Side-chain swaps in a minibinder against fructose-6-phosphate aldolase

The target is fructose-6-phosphate aldolase from Enterobacteriaceae.

Target sequence: MELYLDTSDVVAVKALSRIFPLAGVTTNPSIIAAGKKPLDVVLPQLHEVMGGQGRLFAQVMATTAEGMVNDARKLRSIIADIVVKVPVTAEGWQLLRC

Starting binder: MTLTHFILLEPDGSARPAVTVDDDGLAPVDDALALVLSPERLASPAIRRFVREARREGAPDPRRLRRRYRRLR

Predicted complex (target, then binder):
């Protein structure tokens, strides 16, 4: 069984990674917005405190296929080994063709 | 509890399906059982004990684990 933390709270991830083996950290647009940090600030902070353990996930925000491609490209420019979450919608399926 | 389906774009360019819960909870992930929890949930001693016990068990029944977790949250 694997454990993931669903959060953008860098302090919490640092503290809990010492207590539990983490398979990763997941985020979504609501969690990122609630943390009130720019994406290009919070994602590097999360990635750093994970210390190479587990995988970091972030979700595209756009609702169009073109926008989702741009979001995925931006996320990868911030964290090269990030796993990108794409919602299963008609637009999400079109993104896979790109 | 709402299950949301995602496509995961891996760093190597591959894509695979996954199921997650957008709000804090227990989620099935294809061939493996995963717990997706907020830090607030992991502040509970009962939930910490549940996580430690579930990790020590070899091949637990996923439905039984989901019922136990729902009782604790």
């Amino acid at each position: 069984m694997e454990l993931y933390l669903d959060t953008s709270d860098v302090v919490a991830v640092k503290a809990l990674s010492r207590i539990f083996p983490l398979a990763g950290v997941t985020t979504n647009p609501s969690i990122i917005a609630a943390g009130k940090k720019p994406l290009d600030v919070v994602l590097p902070q999360l990635h750093e405190v994970m210390g190479g353990q587990g995988r970091l996930f972030a979700q595209v925000m756009a609702t169009t296929a073109e926008g989702m491609v741009n979001d995925a490209r931006k996320l990868r420019s911030i964290i090269a080994d990030i796993v990108v979450k794409v919602p299963v919608t008609a637009e999400g399926w079109q993104l896979l063709r790109c | 509890m709402t299950l949301t389906h995602f496509i995961l774009l891996e760093p190597d360019g591959s894509a695979r399906p996954a199921v997650t819960v957008d709000d804090d909870g227990l989620a099935p992930v294809d061939d493996a059982l995963a717990l997706v929890l907020s830090p607030e949930r992991l502040a509970s001693p009962a939930i910490r004990r549940f996580v430690r016990e579930a990790r020590r068990e070899g091949a637990p029944d996923p439905r039984r684990l989901r019922r136990r977790y729902r009782r604790l949250r």

Every structure here is a prediction, and every outcome is inferred from such predictions, with nothing measured.

The first mutant combines the binder swaps I7L, V21A and L37Q, and it underperforms the starting design in silico by a wide margin. Originally, I7 rests against target V88, W93 and L96, V21 grazes target D6, and L37 lies against target L3. The mutant cannot be placed reliably on the target. A polar glutamine beside L3 is a plausible liability, though its effect is not isolated.

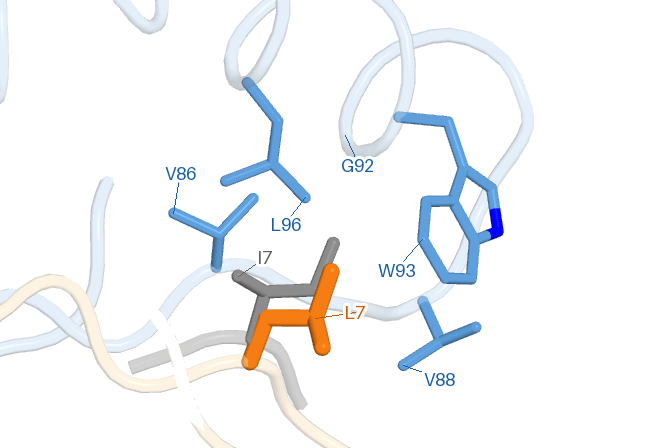
The I7L swap near target V88, W93 and L96, with the old side chain gray, the new one orange and target residues blue. These views use one predicted model apiece and draw its polar contacts as dashes; the text counts only contacts that most of the models share.

With F6A, L33V and P39E, the binder underperforms the start. Alanine gives up the ring's contacts with target Q59, K85 and P87. Glutamate 39 hydrogen-bonds to target T7, but leaves L16 and approaches the like charge of D9. Either cost could outweigh the contact that V33 gains with target M1.

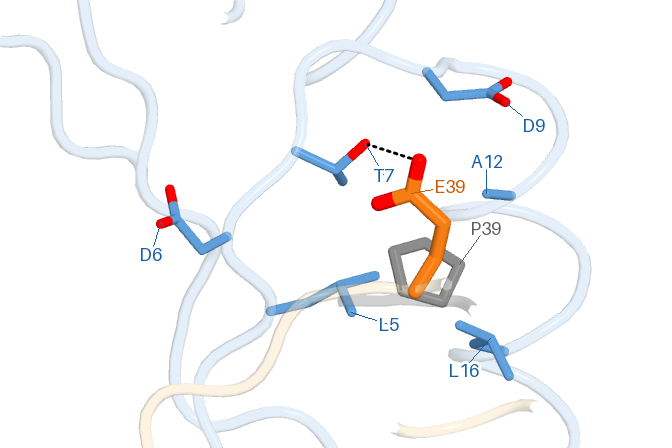
The P39E swap beside target T7, D9, A12 and L16.

The pair R55L and R73Q outperforms the start and becomes the incumbent. Binder R55 donates a hydrogen bond to the backbone of target M1; leucine instead nestles against M1 while staying on P21. Nearby, binder G58 gains a backbone hydrogen bond with M1, P60 touches that residue, and V51 reaches target L3. Position 73 has no lasting contact before or after, so a better nonpolar fit around the target's N-terminus is the likelier explanation.

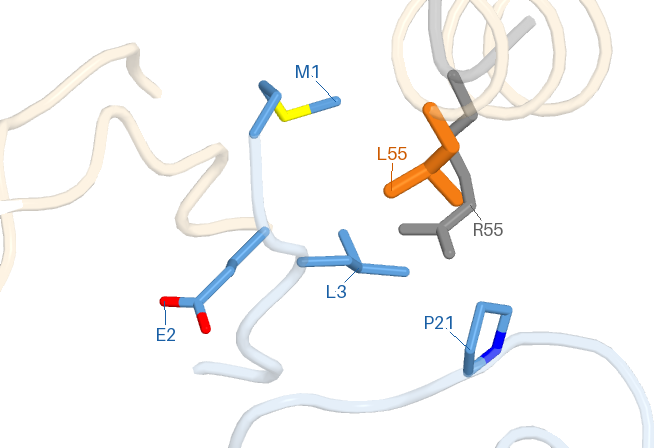
Binder swap R55L among target M1, E2, L3 and P21.

Adding E10P and A32R gives a mutant that outperforms the incumbent, and both swaps are kept. Proline surrenders the glutamate's salt bridge to target R55 and its contact with V83, but preserves the backbone hydrogen bond to R76. At position 32, where alanine merely touches target E2, arginine adds a salt bridge. That charge pair may help, as may a stiffer loop at proline.

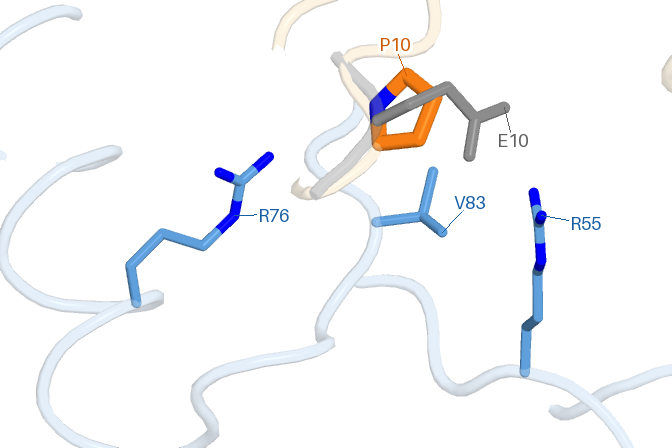
The E10P swap with target R55, R76 and V83.

A mutant carrying I7L and L8M runs level with the incumbent and is set aside. Leucine 7 reproduces the isoleucine's backbone bond to target V86 and its contacts with V88, W93 and L96. Methionine 8 keeps target F57 but loses V83 and K85, while binder L9 and A15 pick up target L95 and L96, respectively. These nonpolar gains and losses may cancel.

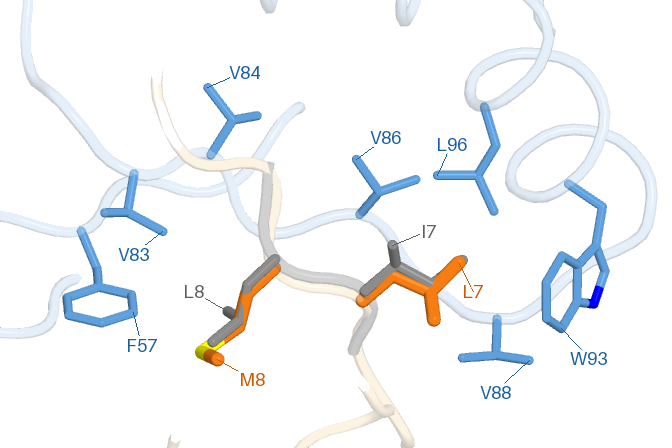
Swaps I7L and L8M near target F57, V83, V88 and W93.

Together, I7V, L9I and P11L underperform. All three positions lose steady contact, which removes the backbone bonds to target V86, V84 and R76 and the proline's contact with D81. This stretch of the binder's first strand appears to need particular side-chain shapes, since staying hydrophobic does not hold it in place.

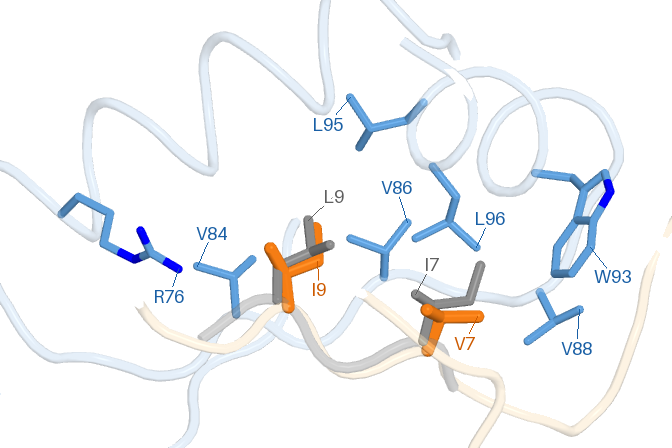
Swaps L9I and I7V alongside target R76, V84, V86 and W93.

The next mutant, with L37D, S38L and P60A, underperforms heavily. In the incumbent, L37 touches target L3 and pairs through its backbone with Y4 and D6, S38 brushes D6, and P60 meets target M1. No dependable binding arrangement emerges for the mutant. As with glutamine earlier, a polar group at position 37 is suspect, and aspartate would also bring negative charge near target D6.

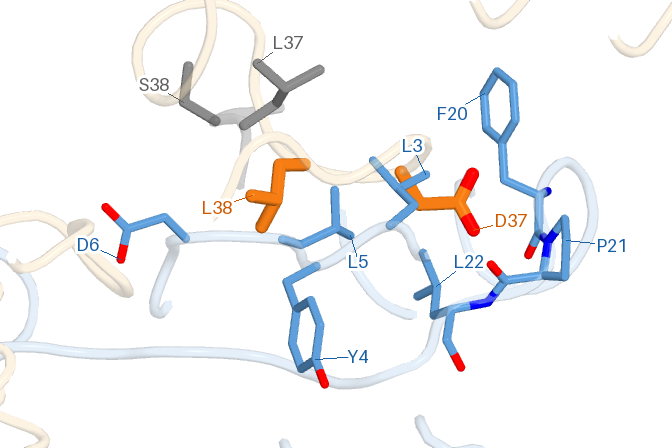
Swaps L37D and S38L, overlaid on the incumbent's pose, near target L3, Y4 and D6.

Swapping in F6I, I7V and L33I yields a design that underperforms in silico. Isoleucine 6 retains target K85 and V86 but misses Q59 and P87. Valine 7 keeps its backbone bond yet loses target V88, W93 and L96, presumably because it is too short. Isoleucine 33 stays on target M1 without the backbone bond to E2. Each swap thus thins the interface.

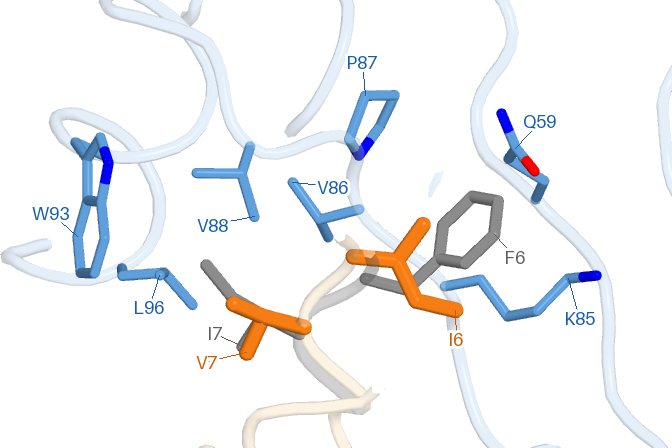
Swaps I7V and F6I facing target Q59, K85, P87, W93 and L96.

The combination of H5T, V36I and A59V outperforms the incumbent and replaces it. Threonine 5 holds target V88 as histidine does, isoleucine 36 keeps the valine's contacts with target Y4 and D6, and position 59 now just reaches target M1. Binder L42 shifts from target L16 to L3. Such small differences do not explain the gain, although threonine's preference for strands may contribute.

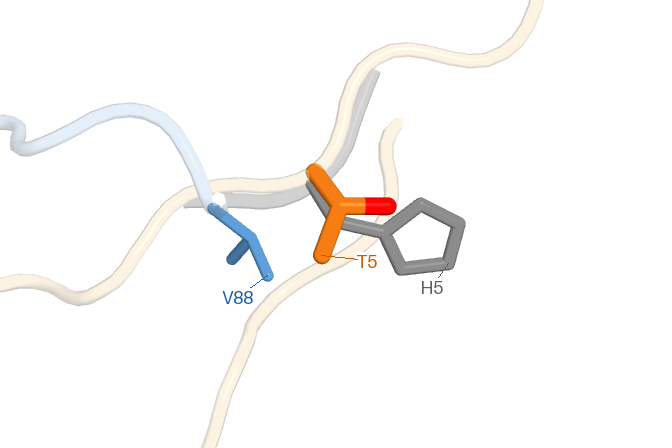
The H5T swap next to target V88.

With P10N and R32I, the mutant underperforms by a large margin. The incumbent uses these positions for a backbone bond to target R76 and a salt bridge to target E2; the mutant's placement is too uncertain for its contacts to be read. Isoleucine cannot pair with a charge and asparagine frees the loop, so both possible benefits of P10 and R32 would disappear at once.

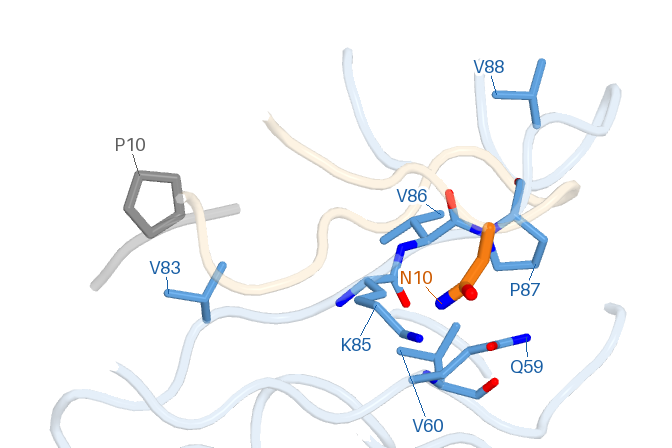
The P10N swap, superimposed on the incumbent's pose, with target V83, K85 and V86.

Pairing I7L with P10L underperforms the incumbent. Leucine 7 keeps target W93 and L96 and the backbone bond to V86, but this time loses V88. Leucine 10 preserves the bond to target R76 and adds contact with V83. The poorer fit at position 7 or the loss of proline's rigidity may outweigh that addition.

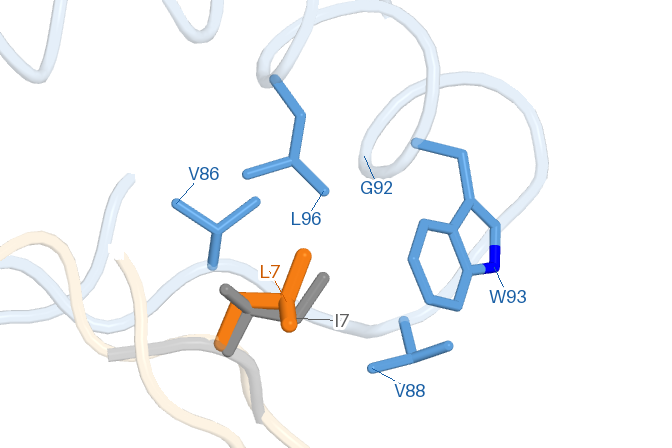
The I7L swap amid target V86, V88, W93 and L96.

A mutant bearing L8M, S14R and D30E outperforms in silico, and all three swaps carry forward. Methionine 8 stays on target F57 and exchanges K85 for V83. Position 14 makes no sustained contact, and glutamate 30 maintains the aspartate's salt bridge to target R55. Binder L9 gains target V84 and L42 regains L16, whereas T5 loses its backbone bond and F6 retains only target K85. This mixed picture singles out no cause.

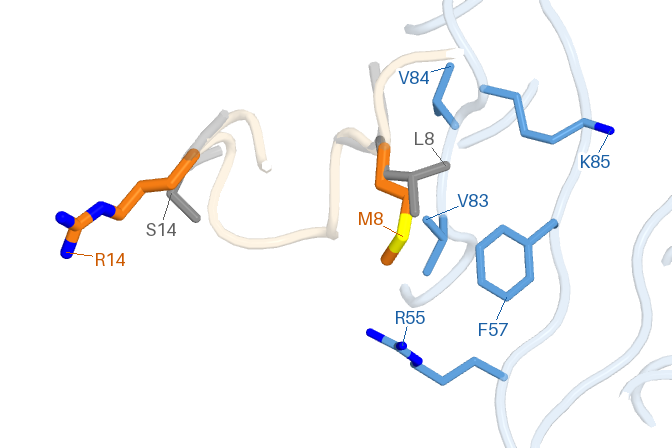
Swaps L8M and S14R with target R55, F57, V83 and K85.

The set I7Y, R32L and L42F greatly underperforms the new incumbent. There, I7 fits against target V88, W93 and L96, and L42 against target L3, L16 and F20. The mutant yields no trustworthy complex. Aromatic rings may overfill these nonpolar sites, and leucine 32 cannot supply the salt bridge to target E2.

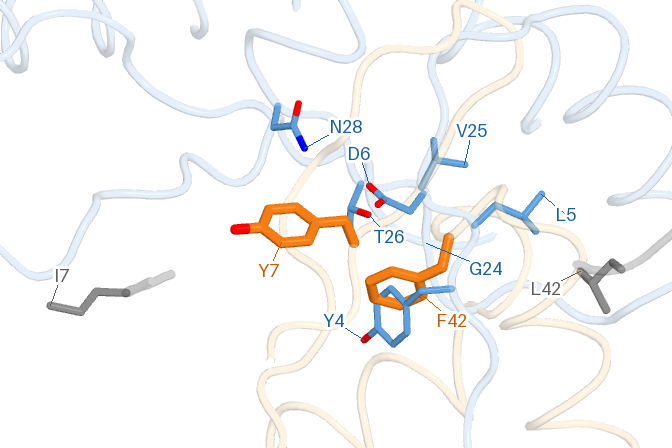
Swaps I7Y and L42F, laid over the incumbent's pose, with target Y4, D6, T26 and N28.

Introducing A18R, V29I and L33V produces a mutant that underperforms severely. Arginine 18 loses the alanine's faint contact with target V88, and isoleucine 29 settles more firmly on target Y4. Valine 33 keeps the backbone bond to target E2 but leaves M1, while binder T5 and F6 recover earlier contacts. These modest changes do not account for so large a drop.

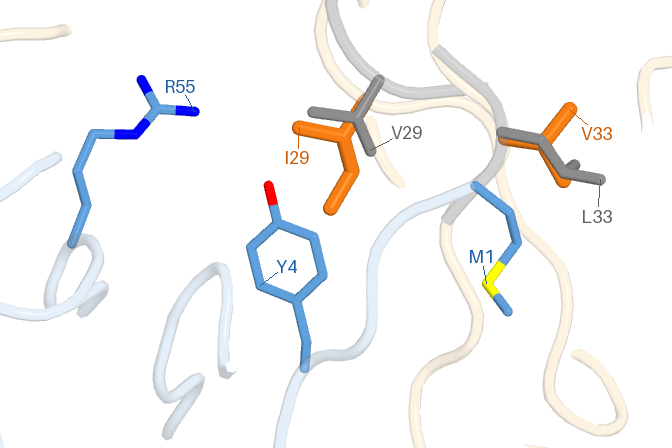
Swaps L33V and V29I near target M1, Y4 and R55.

The swaps F6E, M8R and A34R together underperform sharply. Glutamate 6 loses target K85. Arginine 8 abandons target F57 and V83 for a salt bridge with D6, close to the positive K85. Arginine 34 stays on target Y4, hydrogen-bonds to it and pairs with E2. The binder shifts, however, and I7 loses its backbone bond to target V86. New charge pairs seem a poor trade for the original strand pairing and nonpolar fit.

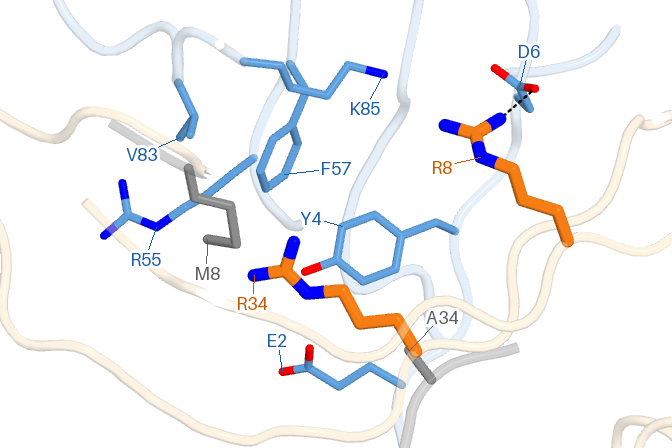
Swaps A34R and M8R among target E2, Y4, D6, F57 and K85.

A mutant with F6W, A34H and I36R underperforms the incumbent by a wide margin. Tryptophan extends beyond target K85 to Q59, V86 and P87, histidine adds a bond to the backbone of target E2, and arginine trades target Y4 for a salt bridge with D6. Meanwhile, target E2 loses its salt bridge with binder R32 and its backbone bond with binder L33. The bulkier residues may disturb this strand more than their added contacts repay.

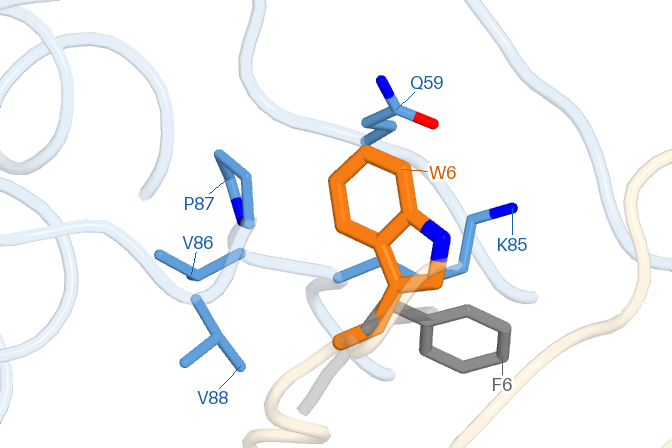
The F6W swap against target Q59, K85, V86 and P87.

The best design overall carries H5T, L8M, E10P, S14R, D30E, A32R, V36I, R55L, A59V and R73Q. It far outperforms the start in silico, and its interface is predicted with confidence.

Final binder: MTLTTFIMLPPDGRARPAVTVDDDGLAPVEDRLALILSPERLASPAIRRFVREALREGVPDPRRLRRRYRRLQ

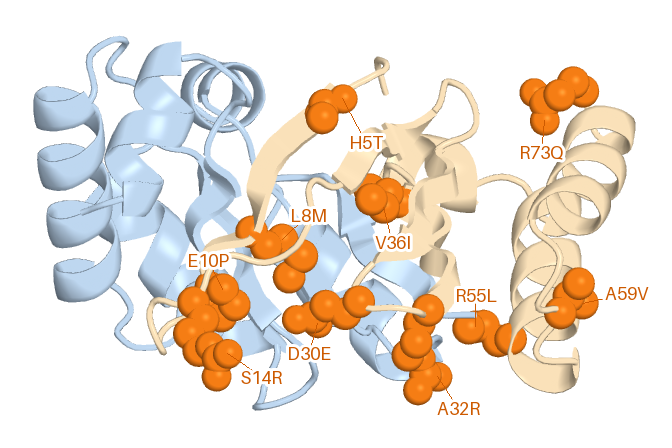
The final complex, with the target pale blue, the binder pale orange and side chains that differ from the start as orange spheres.

The predictions favor a binder that pairs with two target strands. Binder I7 and L9 bond to the backbone of target V86 and V84, while binder L33, L35 and L37 pair with target E2, Y4 and D6. Closely fitted nonpolar side chains accompany this pairing: phenylalanine at 6, isoleucine at 7 reaching target W93 and L96, methionine or leucine at 8 on target F57, a small alanine at 34, isoleucine or valine at 36, and leucine at 33 and 37. From the binder's helices, P39, L42, V51 and L55 cover the target's hydrophobic surface around M1, L3, L16, F20 and P21. Proline is preferred at binder position 10, with arginine at 32 opposite target E2 and an acid at 30 opposite target R55.

The predictions disfavor polar residues at binder position 37, valine or tyrosine at 7, beta-branched residues at 33, charges at 6, 8, 34, 36 or 39, and hydrophobic replacements for R32. Because these swaps all come in groups, each preference is an inference. Across the mutants, added salt bridges do not rescue a design that gives up backbone pairing with the target's strands.